# Shaping a minibinder against plastin-3

The target, from the actin-bundling protein plastin-3: LCWWTTREERTFRNWMNSLGVNPHVHHLYADLQDALVILQLYEKIKVPVDWSNKVNKPPYPKLGANMKKLENCNYAVELGKTKANFSLVGIGGQDLNDGNPTLTLALVWQLMRRYTLNVLEGLGDGQKVNDDIIVSWVNKTLSQAGKSTKISSFKDKEISSSLAVLDLIDAIQPGCVNYDLVKRGSLSDEDKLDNMFCPVLTTKLTVFTAILHHNI

The starting binder, 66 residues long: MTPFEEFLFRLFIYLRYAQRKKREGASPEIVRRLRQAGRALYAQMQALFRFFYEERFEKAMERREQ

Predicted starting complex, target first:
Amino acid sequence: LCWWTTREERTFRNWMNSLGVNPHVHHLYADLQDALVILQLYEKIKVPVDWSNKVNKPPYPKLGANMKKLENCNYAVELGKTKANFSLVGIGGQDLNDGNPTLTLALVWQLMRRYTLNVLEGLGDGQKVNDDIIVSWVNKTLSQAGKSTKISSFKDKEISSSLAVLDLIDAIQPGCVNYDLVKRGSLSDEDKLDNMFCPVLTTKLTVFTAILHHNI
Amino acid sequence: MTPFEEFLFRLFIYLRYAQRKKREGASPEIVRRLRQAGRALYAQMQALFRFFYEERFEKAMERREQ
């Protein structure tokens, strides 16, 4: 949808620019069509890029420019498949070069997810951090707080419910969730989204957010 | 701004803050609390990702395999 695509563009553009990519991203899909920003994002997630031998750099020739950009895109997809272990079946360099919003964003999402995991890994004692480790930690945290909820994975639609996230927030900071506001039963997608935010007490949400925001 | 967009801005601010605190040599207890908050934010990101994107991405990639 048109308005949803605009929101996606702003969000991911701001993320990329916050990492200092060059050139600055003004238009999410068009400015990614030569893959140069995407290749910089691979370095931000500690995947080395062979800039000297495998990357065509501007200025591009008037004739053949798109082929050189497509070569960059093919390299970016290859890195994702072979070095980053991304799931890119059905995504090719041509999709990036075409500015395909869905397929480009599918790659960008995996880059952003890996970036987040790498930051969390750097906060620890050098132990690897991945989805399985975080799922295990979630379940341990819930159990130690006396919560009955569990998740089997982040991909389990029935178990990655808003209730598990609410219980996790309350386990970390008791009293943050007003369970009287939690919607139950057969929930719409809007109800599930509301459960992620609305039951959290505004005052306690503000403190939690202030700890994250103002202790910077 | 949608709830998902607002969440992502807060996540990115948090990630920069956490990295800075680690570099500054924050105490083990502060780092532990930052790890807990970060893991909770990551779990929330994954739940939101399923609501907005995962089915769309999977369908688009499946079409290309055929």

The binder lays two helices across a mostly helical site, where the target offers nonpolar side chains such as Trp109, Met112 and Phe154 alongside charged ones such as Arg10, Arg113 and Asp131. Every structure and outcome here is a computed estimate, presumably reasonable but never measured. Each round changes binder residues in the current lead, the best design so far.

## Helix 1 and its helix 2 partners

Problem: If the Glu5→Gln/Leu48→Met variant were made, would it lose grip on the target?

Solution: Yes, its predicted grip loosens sharply. In helix 1, Glu5 forms a salt bridge with target Arg10; in helix 2, Leu48 rests against target Met196 and Phe197. The variant cannot be placed reliably, and either the lost charge or the more flexible methionine could be responsible.

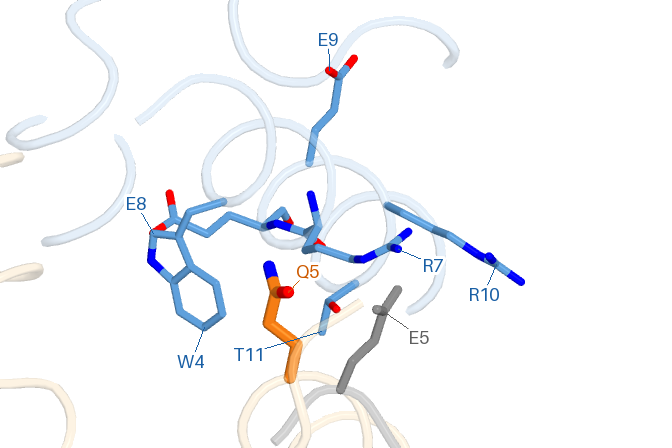
Glu5→Gln is overlaid on the earlier pose near target Arg10, with the old side chain gray, the new one orange and target residues blue. Each close-up shows one of several predicted models, with close polar atoms joined by dashes; the text follows the consensus of the predictions, so the two can differ.

Problem: Which label suits Glu5→Asn/Gln19→Thr: beneficial, detrimental or neutral?

Solution: Strongly detrimental, as modelled. The charge facing target Arg10 goes again, and Gln19, which meets target Val119, is shortened. No dependable pose emerges to separate these effects.

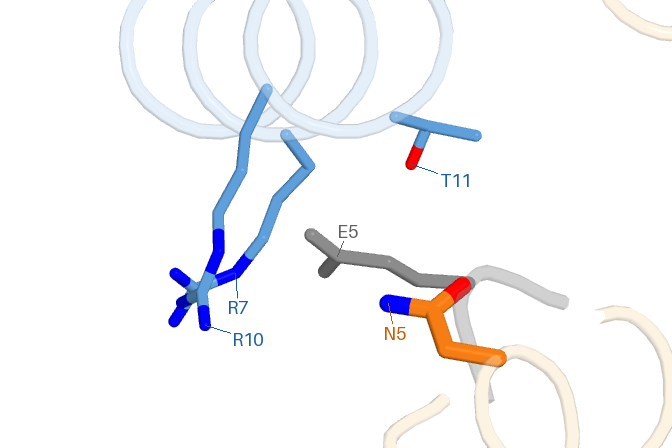
Glu5→Asn is overlaid on the earlier pose beside target Arg7, Arg10 and Thr11.

Problem: Should we expect Leu8→Thr/Tyr53→Arg to leave binding intact, or change it?

Solution: Expect a large change for the worse, with no clear placement. Leu8 lies against target Thr11 and Met112, and Tyr53 against target Trp4. Both replacements are more polar, which may suit these surfaces poorly.

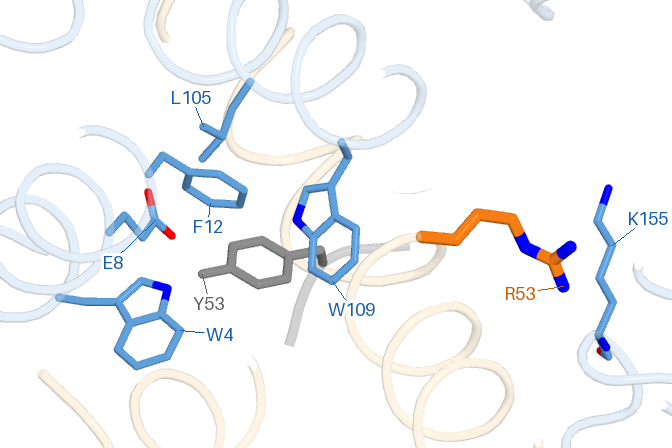
Tyr53→Arg is overlaid on the earlier pose near target Trp4, Glu8 and Trp109.

Problem: Would Phe12→Asn/Ala43→Met/Met45→Asn loosen the binder's hold?

Solution: Yes, greatly, in the prediction. Phe12 contacts target Trp15 and Met112, Ala43 target Phe154, and Met45 target Trp109 and Arg113. The asparagines remove oily surface and methionine may crowd position 43, though the variant's pose is too uncertain to tell.

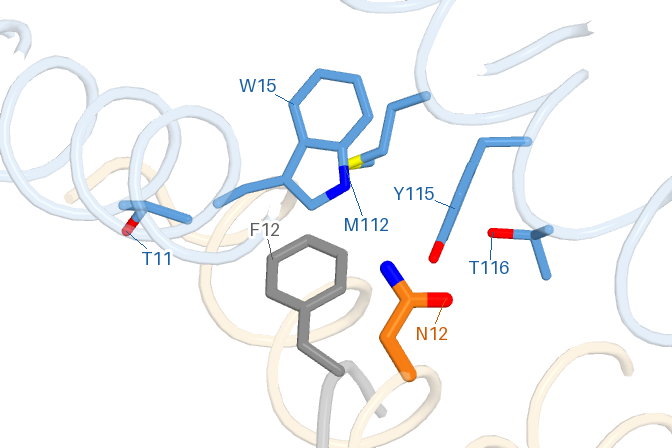
Phe12→Asn is overlaid on the earlier pose near target Trp15 and Met112.

## Along helix 2

Problem: Is Gln36→Phe/Ala43→Gly/Phe52→Met beneficial, detrimental or neutral?

Solution: It is computed to be very detrimental, leaving no trustworthy pose. Gln36 leans on target Trp137 and Ala43 on target Phe154, while Phe52 only grazes target Leu193. Glycine removes a packing methyl and can weaken a helix, one possible cause among several.

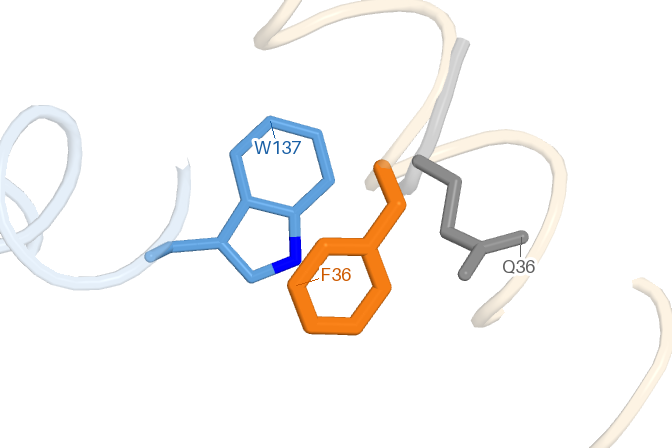
Gln36→Phe is overlaid on the earlier pose beside target Trp137.

Problem: Should Glu5→Tyr/Met61→Lys/Arg64→Asn preserve binding, or alter it?

Solution: Predicted binding becomes far worse, and the placement unclear. Glu5 and Arg64 give up the charges that pair with target Arg10 and Asp95, while lysine brings a charge where Met61 meets target Ile91. Any of these could hurt.

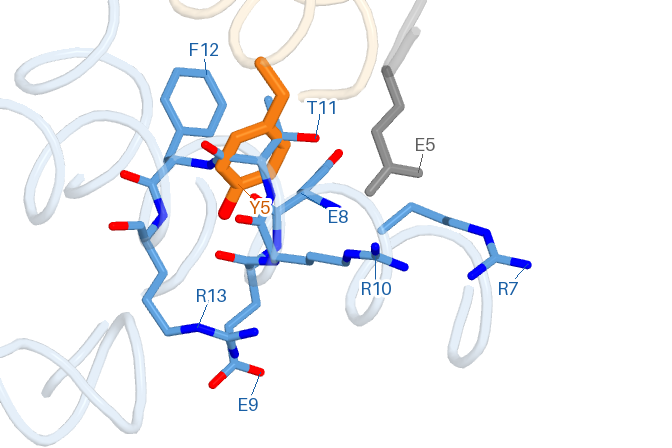
Glu5→Tyr is overlaid on the earlier pose near target Arg10 and Thr11.

Problem: Would a Leu8→Ile/Arg35→Leu variant lose grip?

Solution: No, its predicted grip tightens greatly, and it becomes the current lead. Ile8 keeps the contacts with target Thr11 and Met112. Where Arg35 lies against target Leu123 and Gly124, Leu35 nestles against target Leu120 and Leu123, plausibly a better nonpolar match. The pose also shifts, and binder Gln44 gains a hydrogen bond to the backbone of target Met196.

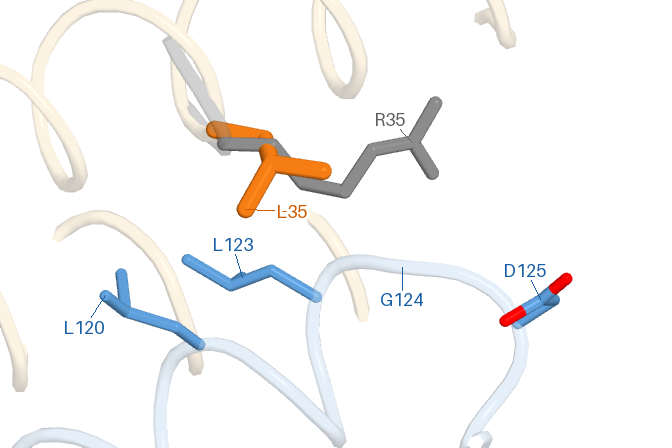
Arg35→Leu is shown with target Leu120, Leu123 and Gly124.

Problem: How would you label Leu41→Arg/Phe52→Tyr: beneficial, detrimental or neutral?

Solution: Heavily detrimental, by prediction. Leu41 contacts target Phe208 and Ile211, and Phe52 target Leu193. The variant sits differently, with Arg41 merely brushing target Tyr115 and Ile216, and Tyr52 target Trp4. A charge is probably unwelcome on the original oily patch.

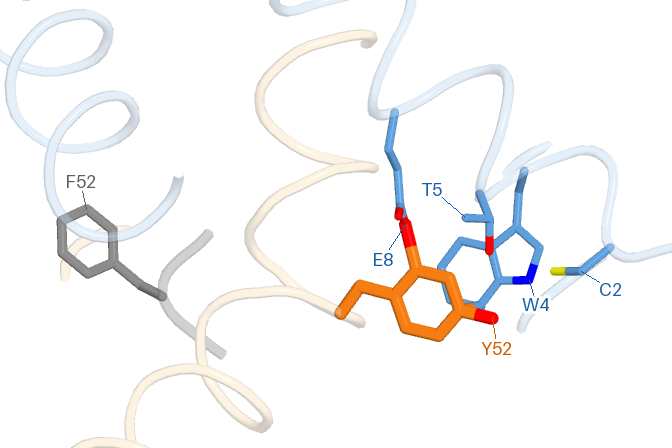
Phe52→Tyr is shown near target Trp4, with the old binder overlaid on the new pose.

Problem: Should we expect Gln46→Arg/Phe49→Gly/Tyr53→Leu to leave binding as it is?

Solution: Expect a change for the better; this variant becomes the current lead. Arg46 replaces a hydrogen bond to target Asp131 with a salt bridge and keeps contact with target Phe154, though it approaches the like charge of target Arg113. Gly49 largely vacates target Trp109, while position 53 moves from target Glu8 to target Phe12 and Trp109. Binder Glu54 gains a hydrogen bond to that tryptophan, so losing the ring may make room for its neighbours. No change is tested alone.

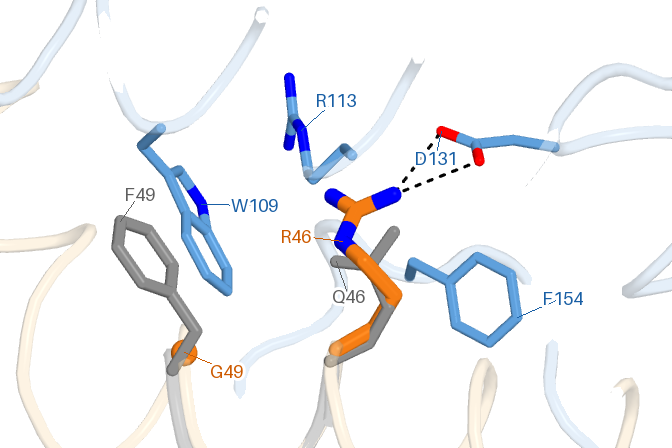
Gln46→Arg/Phe49→Gly is shown with target Trp109, Arg113, Asp131 and Phe154.

Problem: Would Arg46→Lys/Glu55→Lys/Phe57→Val weaken the grip?

Solution: Yes, the modelled grip loosens. Lys46 retains the bridge to target Asp131, and Lys55 adds one to target Asp189. But Phe57 fits against target Thr102, Leu105, Ala106 and Trp109, a patch valine scarcely reaches. The lost packing may outweigh the new charge pair.

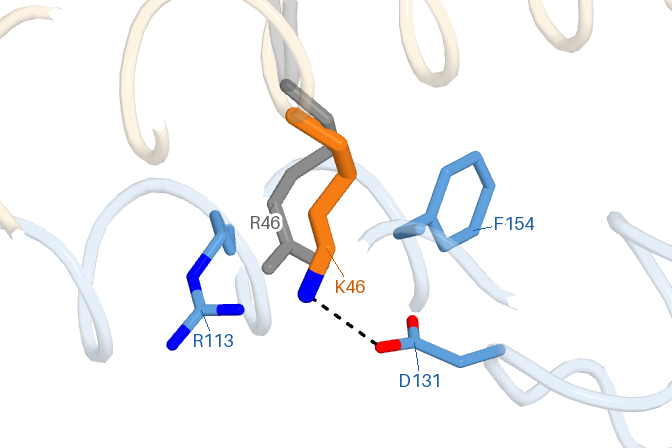
Arg46→Lys is shown with target Arg113, Asp131 and Phe154.

## The rim and the two-helix face

Problem: Is Glu6→Asp/Phe7→Leu/Arg46→Lys beneficial, detrimental or neutral?

Solution: Detrimental, as computed. Positions 6 and 7 make no lasting target contact before or after, and Lys46 keeps arginine's partners, so local contacts do not explain it. Binder Arg50 loses contacts in both rounds containing Lys46, hinting at an indirect cost.

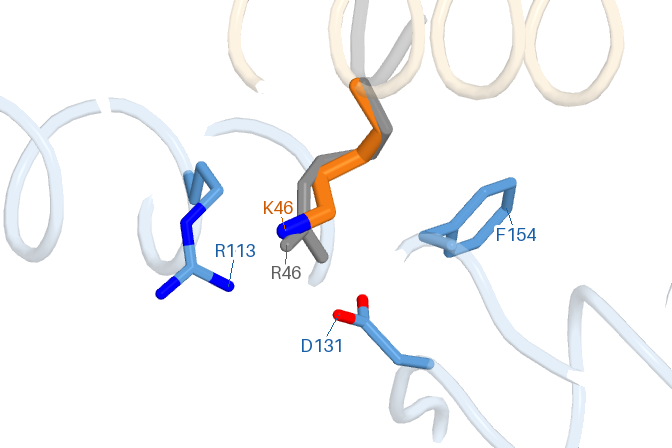
Arg46→Lys appears beside target Arg113, Asp131 and Phe154.

Problem: Should Thr2→Ser/Ile8→Leu/Arg10→Phe leave binding intact, or change it?

Solution: Predicted binding stays about the same, and the current lead is kept. Ser2 loses threonine's contact with target Arg7, while previously unengaged position 10 reaches target Phe208. Leu8 meets the same partners as Ile8, suggesting, without isolating it, that Leu35 matters more to the earlier gain.

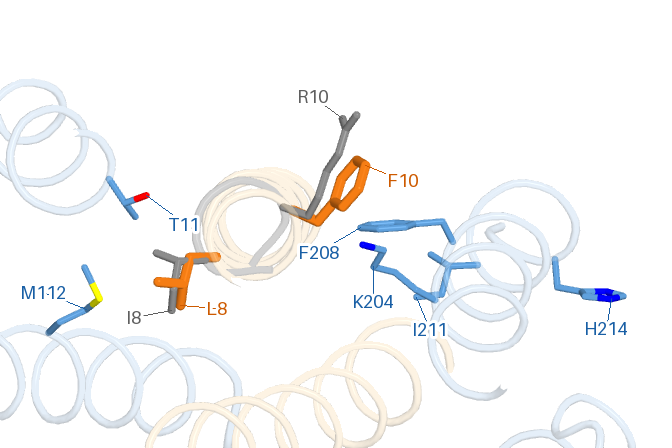
Ile8→Leu/Arg10→Phe is shown with target Thr11, Met112 and Phe208.

Problem: If Arg10→Tyr/Gln36→Glu/Arg39→Val were made, would the binder lose grip?

Solution: Yes, a large loss is predicted. Gln36 and Arg39 both lean on target Trp137, and Arg39 also on target Ile134. The variant docks elsewhere, with Tyr10 against target Leu117 and Leu120, Val39 against target Ile169 and Val200, and Glu36 hardly engaged. Valine may lack the reach to hold the original patch.

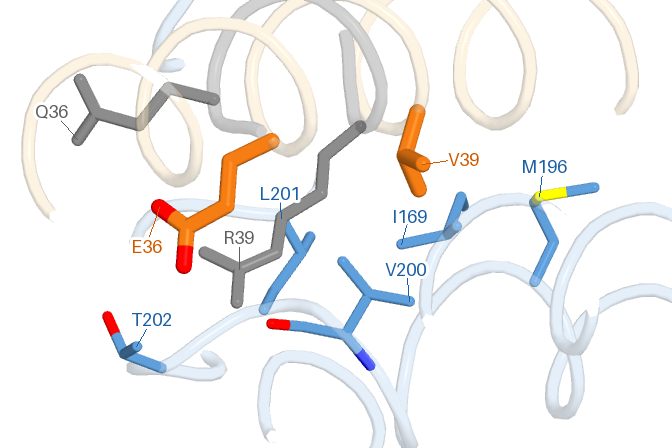
Gln36→Glu/Arg39→Val is shown near target Ile169 and Val200, with the old binder overlaid on the new pose.

Problem: Which label fits Phe4→Met/Leu11→Met/Arg39→Ala: beneficial, detrimental or neutral?

Solution: Severely detrimental, in the prediction. Phe4 contacts target Thr11, Phe12 and Trp109, whereas Met4 finds no steady partner. In an altered pose, position 11 trades a graze of target Thr116 for target Leu120, and Ala39 meets target Val200. Shortening Arg39 again accompanies relocation, though the missing ring may also matter.

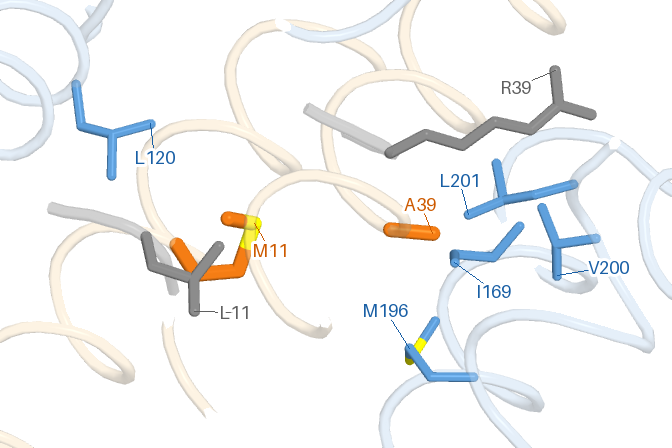
Leu11→Met/Arg39→Ala is shown near target Leu120 and Val200, with the old binder overlaid on the new pose.

Problem: Should we expect Phe12→Ile/Arg56→Ile to preserve binding, or alter it?

Solution: Expect much weaker binding and no reliable pose. Binder Phe12 spans target Trp15, Met112 and Tyr115, and Arg56 pairs with target Glu8. Isoleucine supplies neither a broad ring nor a charge, which may explain the loss.

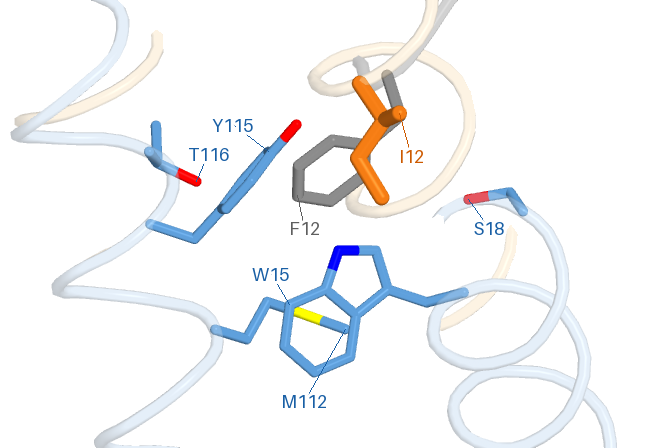
Phe12→Ile is overlaid on the earlier pose near target Trp15, Met112 and Tyr115.

Problem: Would Ala40→Gln/Glu55→Lys/Ala60→Val loosen the hold?

Solution: Yes, the computed hold weakens greatly, and the pose is unresolved. Ala40 tucks against target Leu168 and Phe208, and Ala60 against target Thr102, while Glu55 has no steady partner. Larger side chains may not fit where the alanines sit.

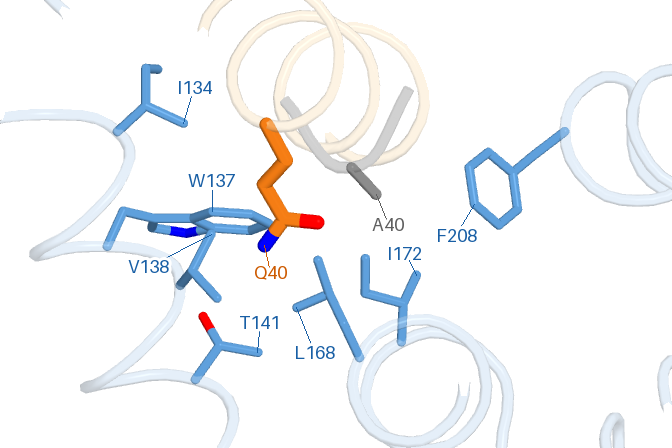
Ala40→Gln is overlaid on the earlier pose near target Leu168 and Phe208.

Problem: Is Leu48→Ile/Phe52→Met/Glu54→Met beneficial, detrimental or neutral?

Solution: Detrimental, as modelled. Ile48 keeps target Met196 and Phe197, and Met52 extends beyond target Leu193 to nearby aromatic rings. Met54, however, forfeits a hydrogen bond to target Trp109 and a salt bridge to target Arg113, probably the costlier part of the exchange.

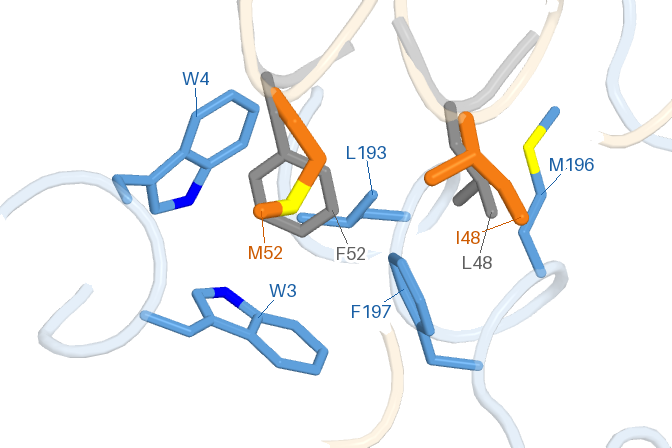
Leu48→Ile/Phe52→Met is shown with target Trp3, Trp4, Leu193, Met196 and Phe197.

## The whole interface

The best design overall carries Leu8→Ile/Arg35→Leu/Gln46→Arg/Phe49→Gly/Tyr53→Leu and is predicted to bind far better than the start, in a well-defined pose.

Its sequence: MTPFEEFIFRLFIYLRYAQRKKREGASPEIVRRLLQAGRALYAQMRALGRFFLEERFEKAMERREQ

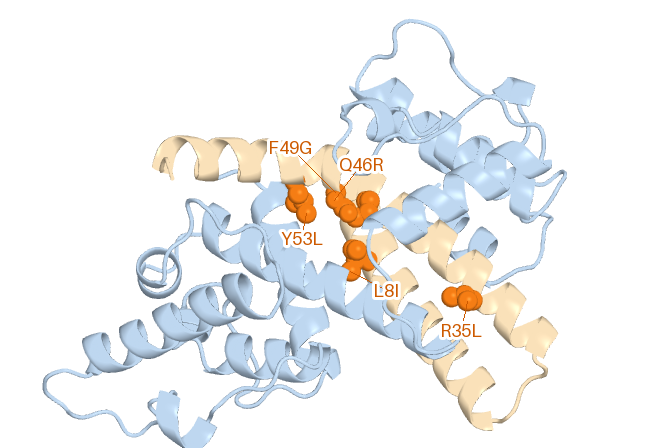
The final complex shows the target in pale blue, the binder in pale orange and the side chains that differ from the start as orange spheres.

What does this target want? Since the changes come in groups, each preference is an inference. The predictions favor a nonpolar binder face: phenylalanine at 4, 12 and 57, leucine or isoleucine at 8, and leucine at 35, 41, 48 and 53, the last alongside glycine at 49. Small alanines seem to suit 40, 43 and 60, and a long arginine suits 39.

Around that face, they favor binder Glu5, Arg46, Glu54, Arg56 and Arg64 opposite target Arg10, Asp131, Arg113, Glu8 and Asp95, respectively. They disfavor removing those charges, placing polar groups on the oily patches, enlarging the close-fitting alanines and shrinking the rings at 4, 12 and 57.